# Redesigning an antibody Fv against a diguanylate cyclase/phosphodiesterase

The starting design was an antibody Fv that sat across helices and loops of a diguanylate cyclase/phosphodiesterase from Gammaproteobacteria, possibly a single domain of that protein. All structures and binding effects here, however plausible, were computed rather than measured.

Target: MLKIDRTFVQDLPDDENDKAIVAAIIAMAHELKLKVVAEGIESLEQESFLKEHGCEMGQGYLYSKPLPNNKFIELLKWPDNIVPFKRPS

Starting design: VH: EVQLQQSGAEVVRSGASVKLSCTASGFTITDFKIHWVKQRPEKGLEWIGWIGRRGVTKYVPKFQGKATMTADTSSNTAYLQLSSLTSEDTAVYYCNAKKFTDEGLIDYWGQGTLVTVSA VL: DIVMTQSQKFMSTSVGDRVSITCKASQNVRIQLAWYQQKPGQSPKLMIYSASTRHTGVPDRFTGSGSGTDFTLTISNMQSEDLADYFCQQSVLTPPTFGAGTKLELK

The predicted pose of the binder on its target:
């Protein structure tokens, strides 16, 4: 699984450099038969761009409240804040 | 110690241009989206646009051609230029540095700059 | 554009009261909803983001609730320093848009 850092997601879809980097990461991941998670999704425009380019999963403030800071985070198996994307048919 | 300091009030003639500044202390402007917001008493708060870390801009359509946002990383300063001023441009203009982090939303505001457009 | 409607422009209140300010979005904004406080001559101050998360330094008497289209800011045990104009703002779609505000006044 490859993860796209929030710094590349923040300025989507308006920053052409970030768009190129994100598209390249997704293409490379798929050649390696890996799934992609994008972090830091805050808007529907960012979500739409990532879905259109074949990103499979996302997380960020668009989907969930911020967790209580490091004081109350329990050790859990897998984070519940990862959202699978579905392509429109 | 964190601060966004905006330039002083402006009185400018209709048809002229004005350039407003917003200088950051205690943080680097290229770590944030820098937003510009217009406030008039009868119209409330209106978002103008944002400028990102590489100088990429996004504008609301009504402000395209009216507003030009730039940034100078060496002086840690963002700029808003308003052109072809009319009475509708009389307002307070804010800069706003905004960033979502793992620990929450960082949200810094400048003190605002009053622009008054005279006939 | 997403229209943010605050139906009450003014609200009269007293120190110690519980005050609820409402905000309605013209379409689903998920939880991408913030509340701002603004006093005369000052810039907006973030109070609540992500619909219900208090910003750092905001007193516990401020509570945000709601999701989707209907949101409420509640101030319990109202204090004189809470007299201000309060705006909601959505950030789910560009352009981010603001409510027209609700001004709290003393009776």
């Amino acid at each position: 699984m490859l993860k796209i850092d929030r710094t590349f997601v923040q300025d989507l879809p308006d920053d052409e450099n970030d768009k190129a980097i994100v598209a390249a990461i997704i293409a490379m991941a798929h050649e390696l038969k890996l799934k992609v998670v994008a972090e830091g999704i805050e808007s529907l425009e960012q979500e739409s761009f990532l879905k259109e380019h074949g990103c499979e999963m996302g997380q960020g403030y668009l989907y969930s409240k911020p967790l209580p800071n490091n004081k109350f985070i329990e050790l859990l198996k897998w984070p519940d804040n990862i959202v699978p994307f579905k392509r429109p048919s | 110690e964190v601060q966004l300091q905006q330039s002083g009030a402006e009185v400018v003639r209709s048809g002229a241009s004005v350039k407003l500044s917003c200088t950051a202390s205690g943080f680097t402007i290229t770590d944030f989206k820098i937003h510009w917001v217009k406030q008039r008493p009868e119209k409330g708060l209106e978002w103008i646009g944002w400028i990102g870390r590489r100088g990429v801009t996004k504008y609301v359509p009504k402000f395209q051609g009216k507003a030009t946002m730039t940034a100078d990383t060496s002086s840690n300063t963002a700029y808003l230029q308003l052109s072809s001023l009319t009475s509708e441009d009389t307002a307070v203009y804010y800069c706003n540095a905004k960033k979502f982090t793992d620990e929450g939303l960082i949200d810094y505001w400048g003190q605002g700059t009053l622009v008054t457009v005279s006939a | 554009d997403i229209v943010m409607t605050q139906s009450q422009k003014f609200m009269s209140t007293s120190v110690g009261d519980r005050v609820s300010i409402t905000c309605k979005a013209s379409q689903n904004v998920r939880i991408q909803l913030a509340w701002y406080q603004q006093k005369p001559g000052q810039s907006p101050k973030l109070m609540i983001y992500s619909a219900s998360t208090r910003h750092t330094g905001v007193p516990d008497r401020f509570t945000g609730s709601g999701s989707g289209t209907d949101f409420t800011l509640t101030i319990s045990n109202m204090q004189s320093e809470d007299l201000a104009d309060y705006f909601c703002q959505q950030s789910v779609l560009t352009p981010p848009t603001f409510g027209a505000g609700t001004k709290l006044e003393l009776k």

With each chain numbered sequentially, VH Lys33 and CDR-H2 faced an acidic target patch of Asp11, Asp14, Asp15 and Asp18. CDR-H3 lay against target Tyr61 and reached Arg6, while VL covered target Glu42 to Glu45 and the loop from Tyr61 to Pro66. This design served as the first lead.

1. The VH p.Lys33Tyr/p.Asp102Gln mutant was a drop, predicted to bind far worse. VH Lys33 had hydrogen-bonded to the backbone of target Gln10 and touched Asp11, while VH Asp102 had formed a salt bridge with target Arg6. With both charges gone, the Fv could not be placed reliably, and neither change could be blamed alone.

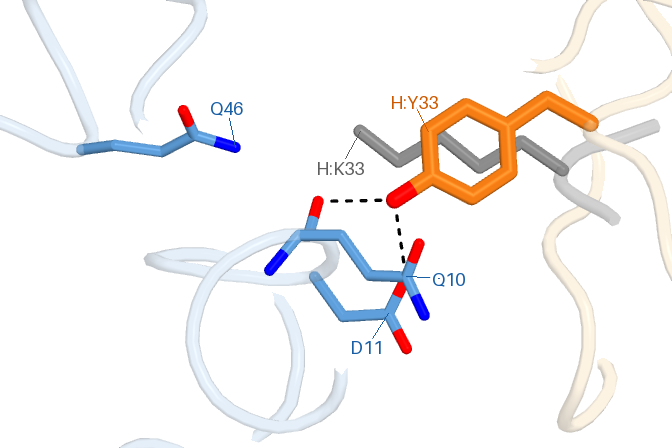
VH p.Lys33Tyr with target Gln10, Asp11 and Gln46, showing the old side chain in gray, the new in orange and target residues in blue. Only one of the repeated predictions is pictured each time, with dashes for its possible hydrogen bonds; the discussion ignores those that don't recur across predictions.

2. For VH p.Lys33Asp with VL p.Gln32Asp, predicted binding strength shrank sharply. VL Gln32 had hydrogen-bonded to the backbone of target Glu42 and rested against Tyr61 and Leu62. Again no dependable binding orientation emerged. Both new carboxylates replaced residues next to target acids, so repulsion was a plausible cause.

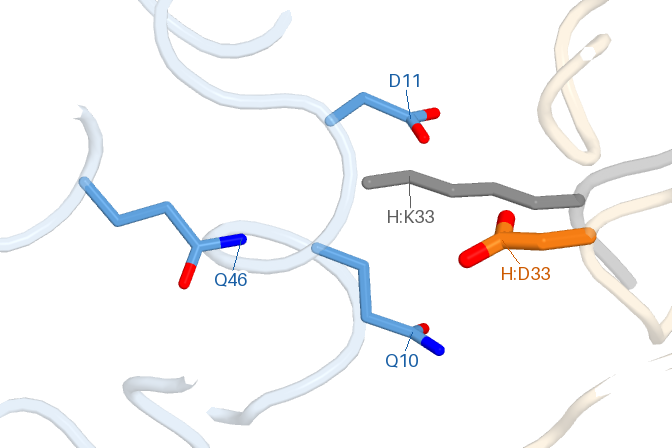
VH p.Lys33Asp with target Gln10, Asp11 and Gln46.

3. According to the prediction, VH p.Trp50Asp/p.Gly52Ala/p.Arg54Ser/p.Asp102Asn made the binder worse at holding the target. VH Trp50 had covered target Asp11 and Asp14, but aspartate made no lasting contact. VH Ser54 traded salt bridges to target Asp15 and Asp18 for a hydrogen bond to Asp15, and VH Asn102 likewise only hydrogen-bonded to target Arg6. VH position 52 stayed marginal. Lost charge pairing and aromatic surface probably added up.

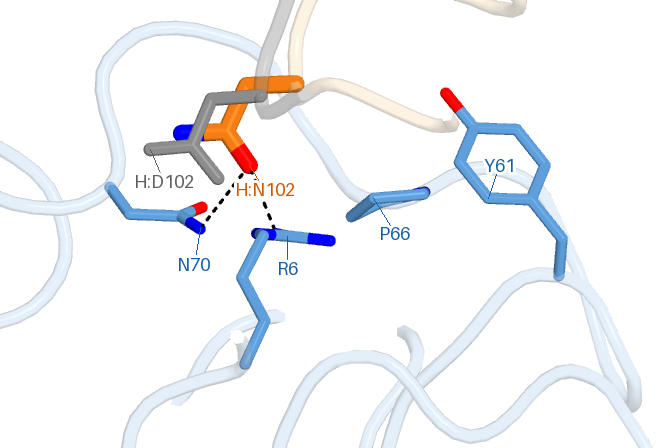
VH p.Asp102Asn with target Arg6, Tyr61, Pro66 and Asn70.

4. Think of VH p.Phe100Tyr/p.Gly104Tyr as a predicted upgrade to binding; both changes were carried forward. VH Tyr100 still lay against target Glu42 and Tyr61, and VH Tyr104 kept its backbone hydrogen bond to the latter. VH Glu103 gained a similar bond. Replacing flexible glycine may have steadied CDR-H3, though the two changes could not be separated.

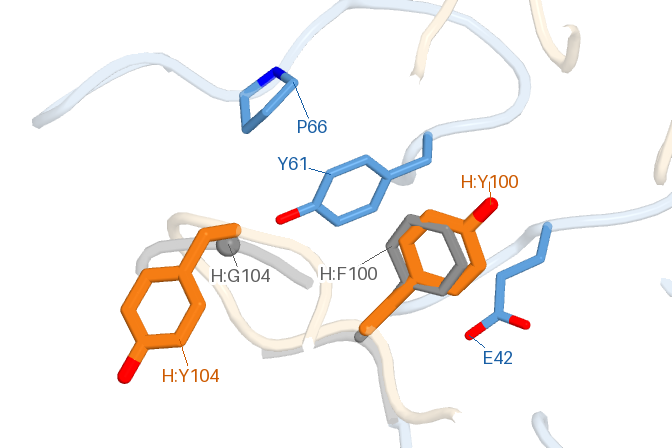
VH p.Phe100Tyr/p.Gly104Tyr with target Glu42, Tyr61 and Pro66.

5. The VH p.Arg53Lys mutant brought about no gain and no loss in predicted binding, so the current lead stood. Lysine reproduced arginine's hydrogen bond to the backbone of target Thr7 and its salt bridges with Asp11 and Asp18. Either long, positive side chain apparently suited this spot.

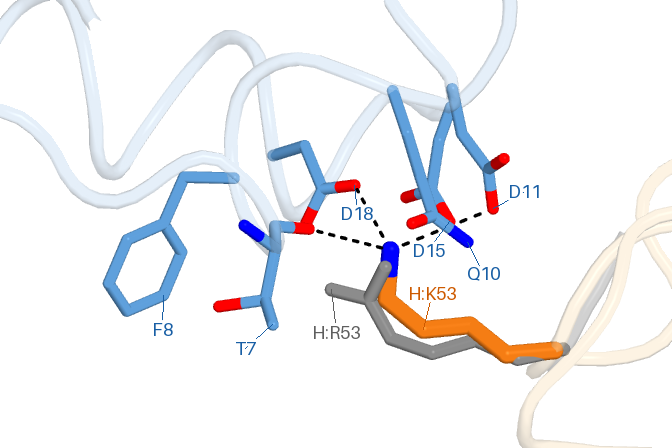
VH p.Arg53Lys with target Thr7, Phe8, Gln10, Asp11, Asp15 and Asp18.

6. For VH p.Tyr104Phe with VL p.Val92Leu, modelled binding weakened. Both residues kept their contacts, VH Phe104 with target Tyr61 and VL Leu92 with target Leu44. However, VL Arg30, Ile31 and Gln32 lost touch with target Leu62, Lys65 and Tyr61, respectively, even as VL Tyr49 reached Tyr61. Either the missing hydroxyl or leucine's different branching may have unsettled CDR-L1.

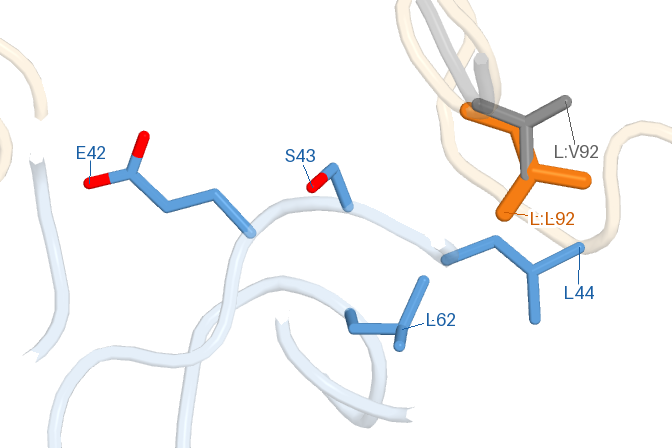
VL p.Val92Leu with target Glu42, Ser43, Leu44 and Leu62.

7. In the prediction, VH p.Lys58Asn/p.Leu105Met loosened the binder's hold. VH Asn58 still touched target Asp14, but a hydrogen bond replaced the salt bridge. VH Met105, like leucine, only grazed target Tyr61, and VH Glu103 lost its backbone bond there. Giving up a positive charge beside the acidic patch was a likely contributor.

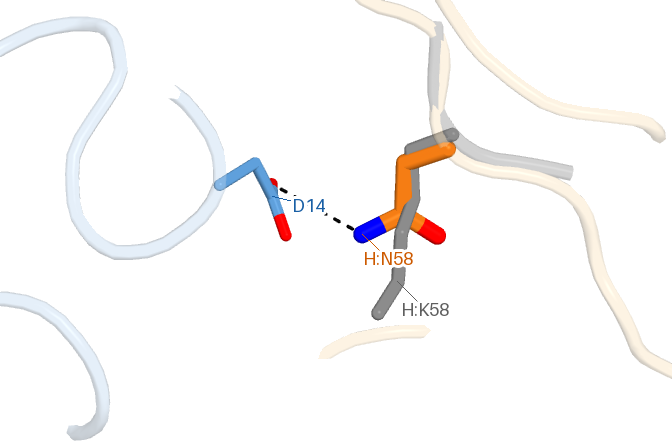
VH p.Lys58Asn with target Asp14.

8. VH p.Tyr100Arg/p.Ile106Leu amounted to a downgrade in computed binding. VH Arg100 stayed against target Glu42 and Tyr61 and added a salt bridge to Glu42, while VH position 106 remained out of contact. Yet VH Glu103 and Tyr104 lost their backbone hydrogen bonds to target Tyr61, which may have outweighed the new charge pair.

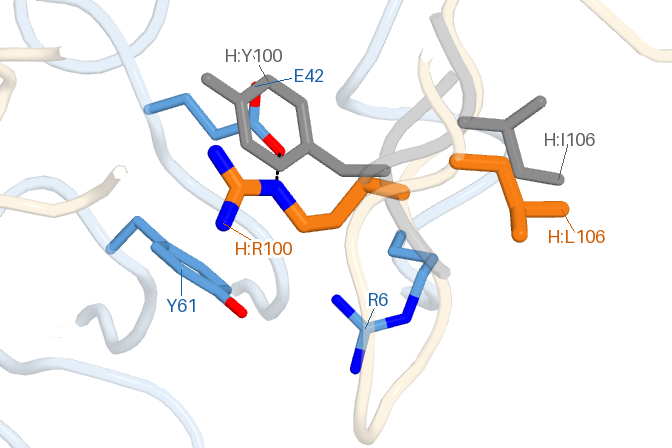
VH p.Tyr100Arg/p.Ile106Leu with target Arg6, Glu42 and Tyr61.

9. The VH p.Tyr100Arg mutant, on its own, was a drop, expected to bind worse. The bridge to target Glu42 formed again and, as in the previous mutant, VH Lys33 paired with target Asp11. This time VH Thr101 and Glu103 lost their backbone bonds to target Tyr61. An aromatic ring at VH position 100 seemed to seat the loop better than a flexible cation.

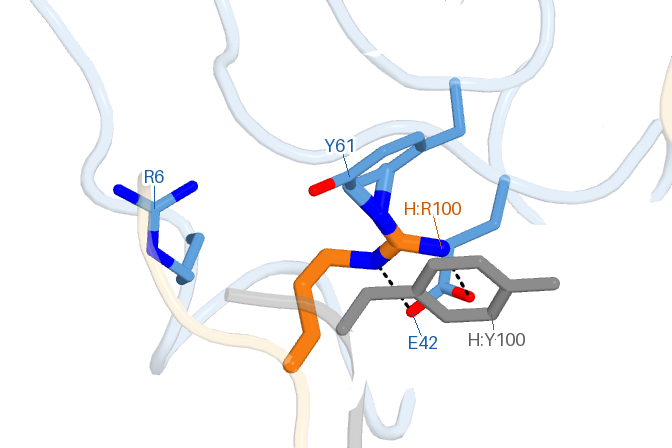
VH p.Tyr100Arg with target Arg6, Glu42 and Tyr61.

10. For VH p.Arg53Leu/p.Arg54Lys with VL p.Ser50Arg/p.Thr53Val, predicted binding strength fell steeply. VH Leu53 lost the polar links to target Thr7, Asp11 and Asp18, and VH Lys54 kept only the bridge to Asp18. VL Arg50 shifted from target Lys65 to Tyr61, and VL Val53 gave up faint contacts with target Lys65 and Pro66. VH Asp102 also ended up near the like-charged target Glu39. The thinned CDR-H2 charge network probably mattered, though no change was isolated.

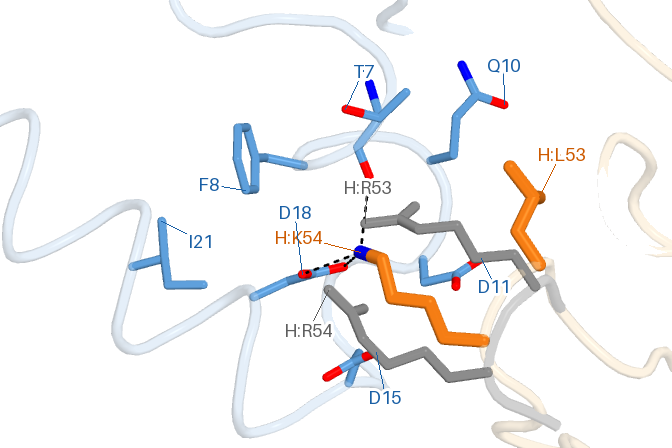
VH p.Arg53Leu/p.Arg54Lys with target Thr7, Phe8, Gln10, Asp11, Asp15, Asp18 and Ile21.

11. According to the prediction, VH p.Arg53Lys with VL p.Gln32Arg/p.Val92Ile/p.Leu93Ile made the binder better at holding the target, and this mutant became the current lead. VL Arg32 kept glutamine's contacts and lay more closely along target Glu42. VL Ile92 extended from target Leu44 to Leu62, while VL Ile93 stayed against target Leu44 and Glu45. VH Lys53 added a backbone bond to target Asp11. Since that change had been neutral alone, the gain plausibly came from a snugger VL fit.

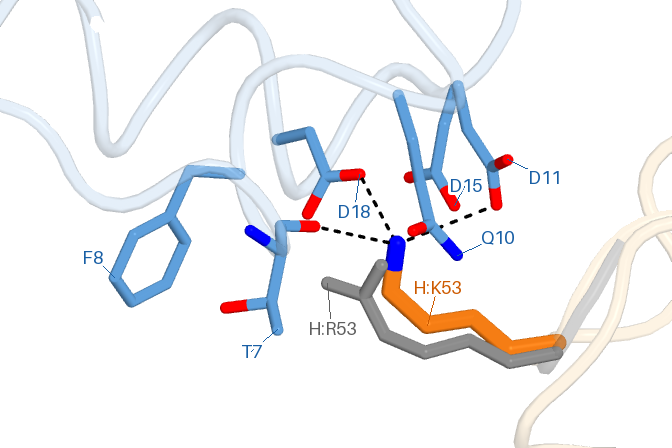
VH p.Arg53Lys with target Thr7, Phe8, Gln10, Asp11, Asp15 and Asp18.

12. Think of VH p.Leu105Glu as a large predicted downgrade to binding. Both side chains merely brushed target Tyr61, and the only contact lost was between VL Ser50 and target Lys65. That hardly explained the size of the effect. Perhaps a charge was costly where leucine had helped support CDR-H3.

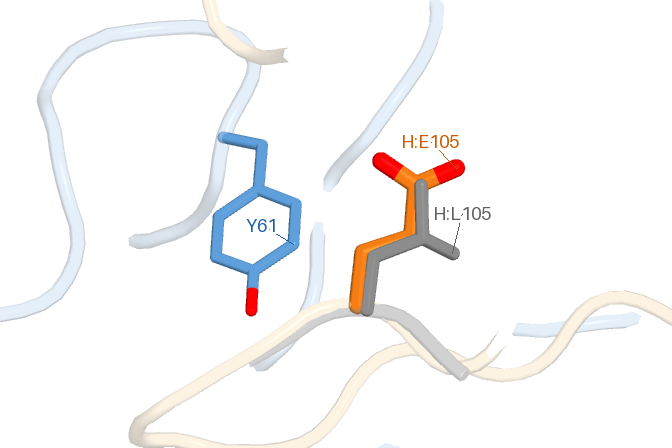
VH p.Leu105Glu with target Tyr61.

13. The VL p.Pro96Tyr mutant was a keeper, predicted to bind better, and became the current lead. Proline had made no consistent target contact, and tyrosine only skimmed target Ser43. Elsewhere, VH Lys33 gained a salt bridge with target Asp11. That bridge had also appeared in less successful mutants, so the ring may have helped mainly by bracing neighbouring loops.

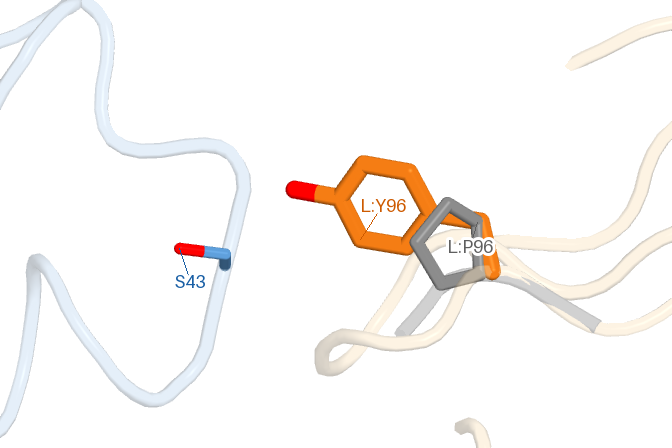
VL p.Pro96Tyr with target Ser43.

14. For VH p.Val56Tyr/p.Leu105Phe with VL p.Tyr49Leu/p.Thr94Asp, computed binding strength shrank greatly. VH Tyr56 reached beyond target Asp14 and Asp15 to Glu16 and Asn17, and VH Phe105 settled against target Tyr61. But VL Leu49 lost target Pro66, VH Lys33 lost its salt bridge, and VL Asp94 replaced a side-chain hydrogen bond to target Glu45 with a close encounter of like charges. These costs may have overwhelmed the added contact.

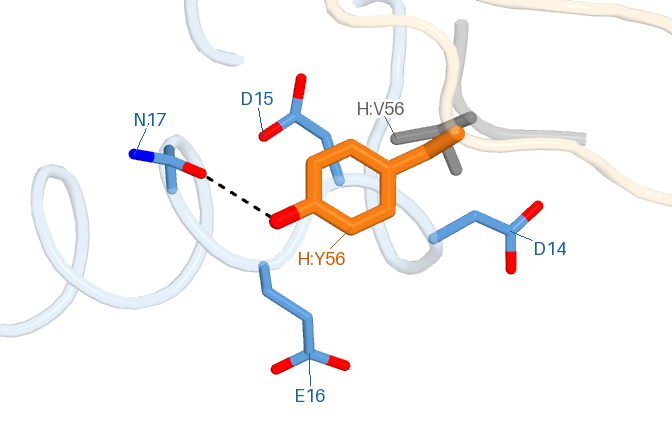
VH p.Val56Tyr with target Asp14, Asp15, Glu16 and Asn17.

15. In the prediction, VH p.Tyr104Gly with VL p.Ile31Thr/p.Arg32Gly/p.Ser50Gly left the binder far worse at holding the target. VH Gly104 lost the backbone bond to target Tyr61, and VL Thr31 left target Ser64 and Lys65, only grazing Tyr61 and Leu62. VL Gly32 and Gly50 no longer engaged the target. Shrinking these side chains together probably stripped away much of the surface cradling that target loop.

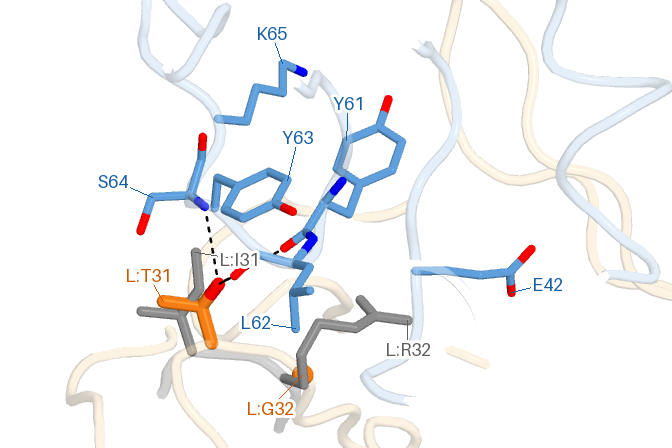
VL p.Ile31Thr/p.Arg32Gly with target Glu42, Tyr61, Leu62, Tyr63, Ser64 and Lys65.

The best design overall was mutant 13, carrying VH p.Arg53Lys/p.Phe100Tyr/p.Gly104Tyr and VL p.Gln32Arg/p.Val92Ile/p.Leu93Ile/p.Pro96Tyr. It was predicted to bind far better than the start, with a confidently modelled interface.

Final design: VH: EVQLQQSGAEVVRSGASVKLSCTASGFTITDFKIHWVKQRPEKGLEWIGWIGKRGVTKYVPKFQGKATMTADTSSNTAYLQLSSLTSEDTAVYYCNAKKYTDEYLIDYWGQGTLVTVSA VL: DIVMTQSQKFMSTSVGDRVSITCKASQNVRIRLAWYQQKPGQSPKLMIYSASTRHTGVPDRFTGSGSGTDFTLTISNMQSEDLADYFCQQSIITPYTFGAGTKLELK

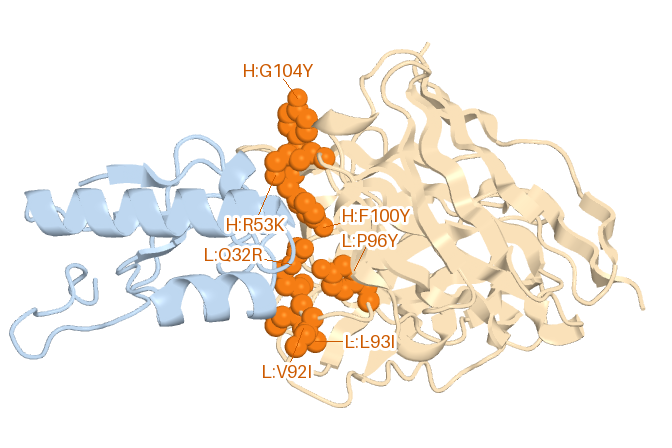
The whole final complex, with the target in pale blue, the binder in pale orange and side chains that differ from the start as orange spheres.

For this target, the predictions favored positive side chains at VH 33, 53, 54 and 58, facing the target's aspartate patch, and an acid at VH 102 opposite target Arg6. Around target Tyr61, they favored tyrosines at VH 100 and 104, intact CDR-H3 backbone hydrogen bonds, and leucine retained at VH 105.

On VL, they favored arginine at 32 along target Glu42, isoleucines at 92 and 93 over target Leu44, threonine at 94 for target Glu45, and tyrosine at 96. Much of this evidence came from combined changes, with VL Tyr96 the only gain isolated. The predictions argued against placing acids beside the target's acids or at VH 105, trading the VH 100 ring for arginine, and paring down the side chains that met target Tyr61 to Pro66.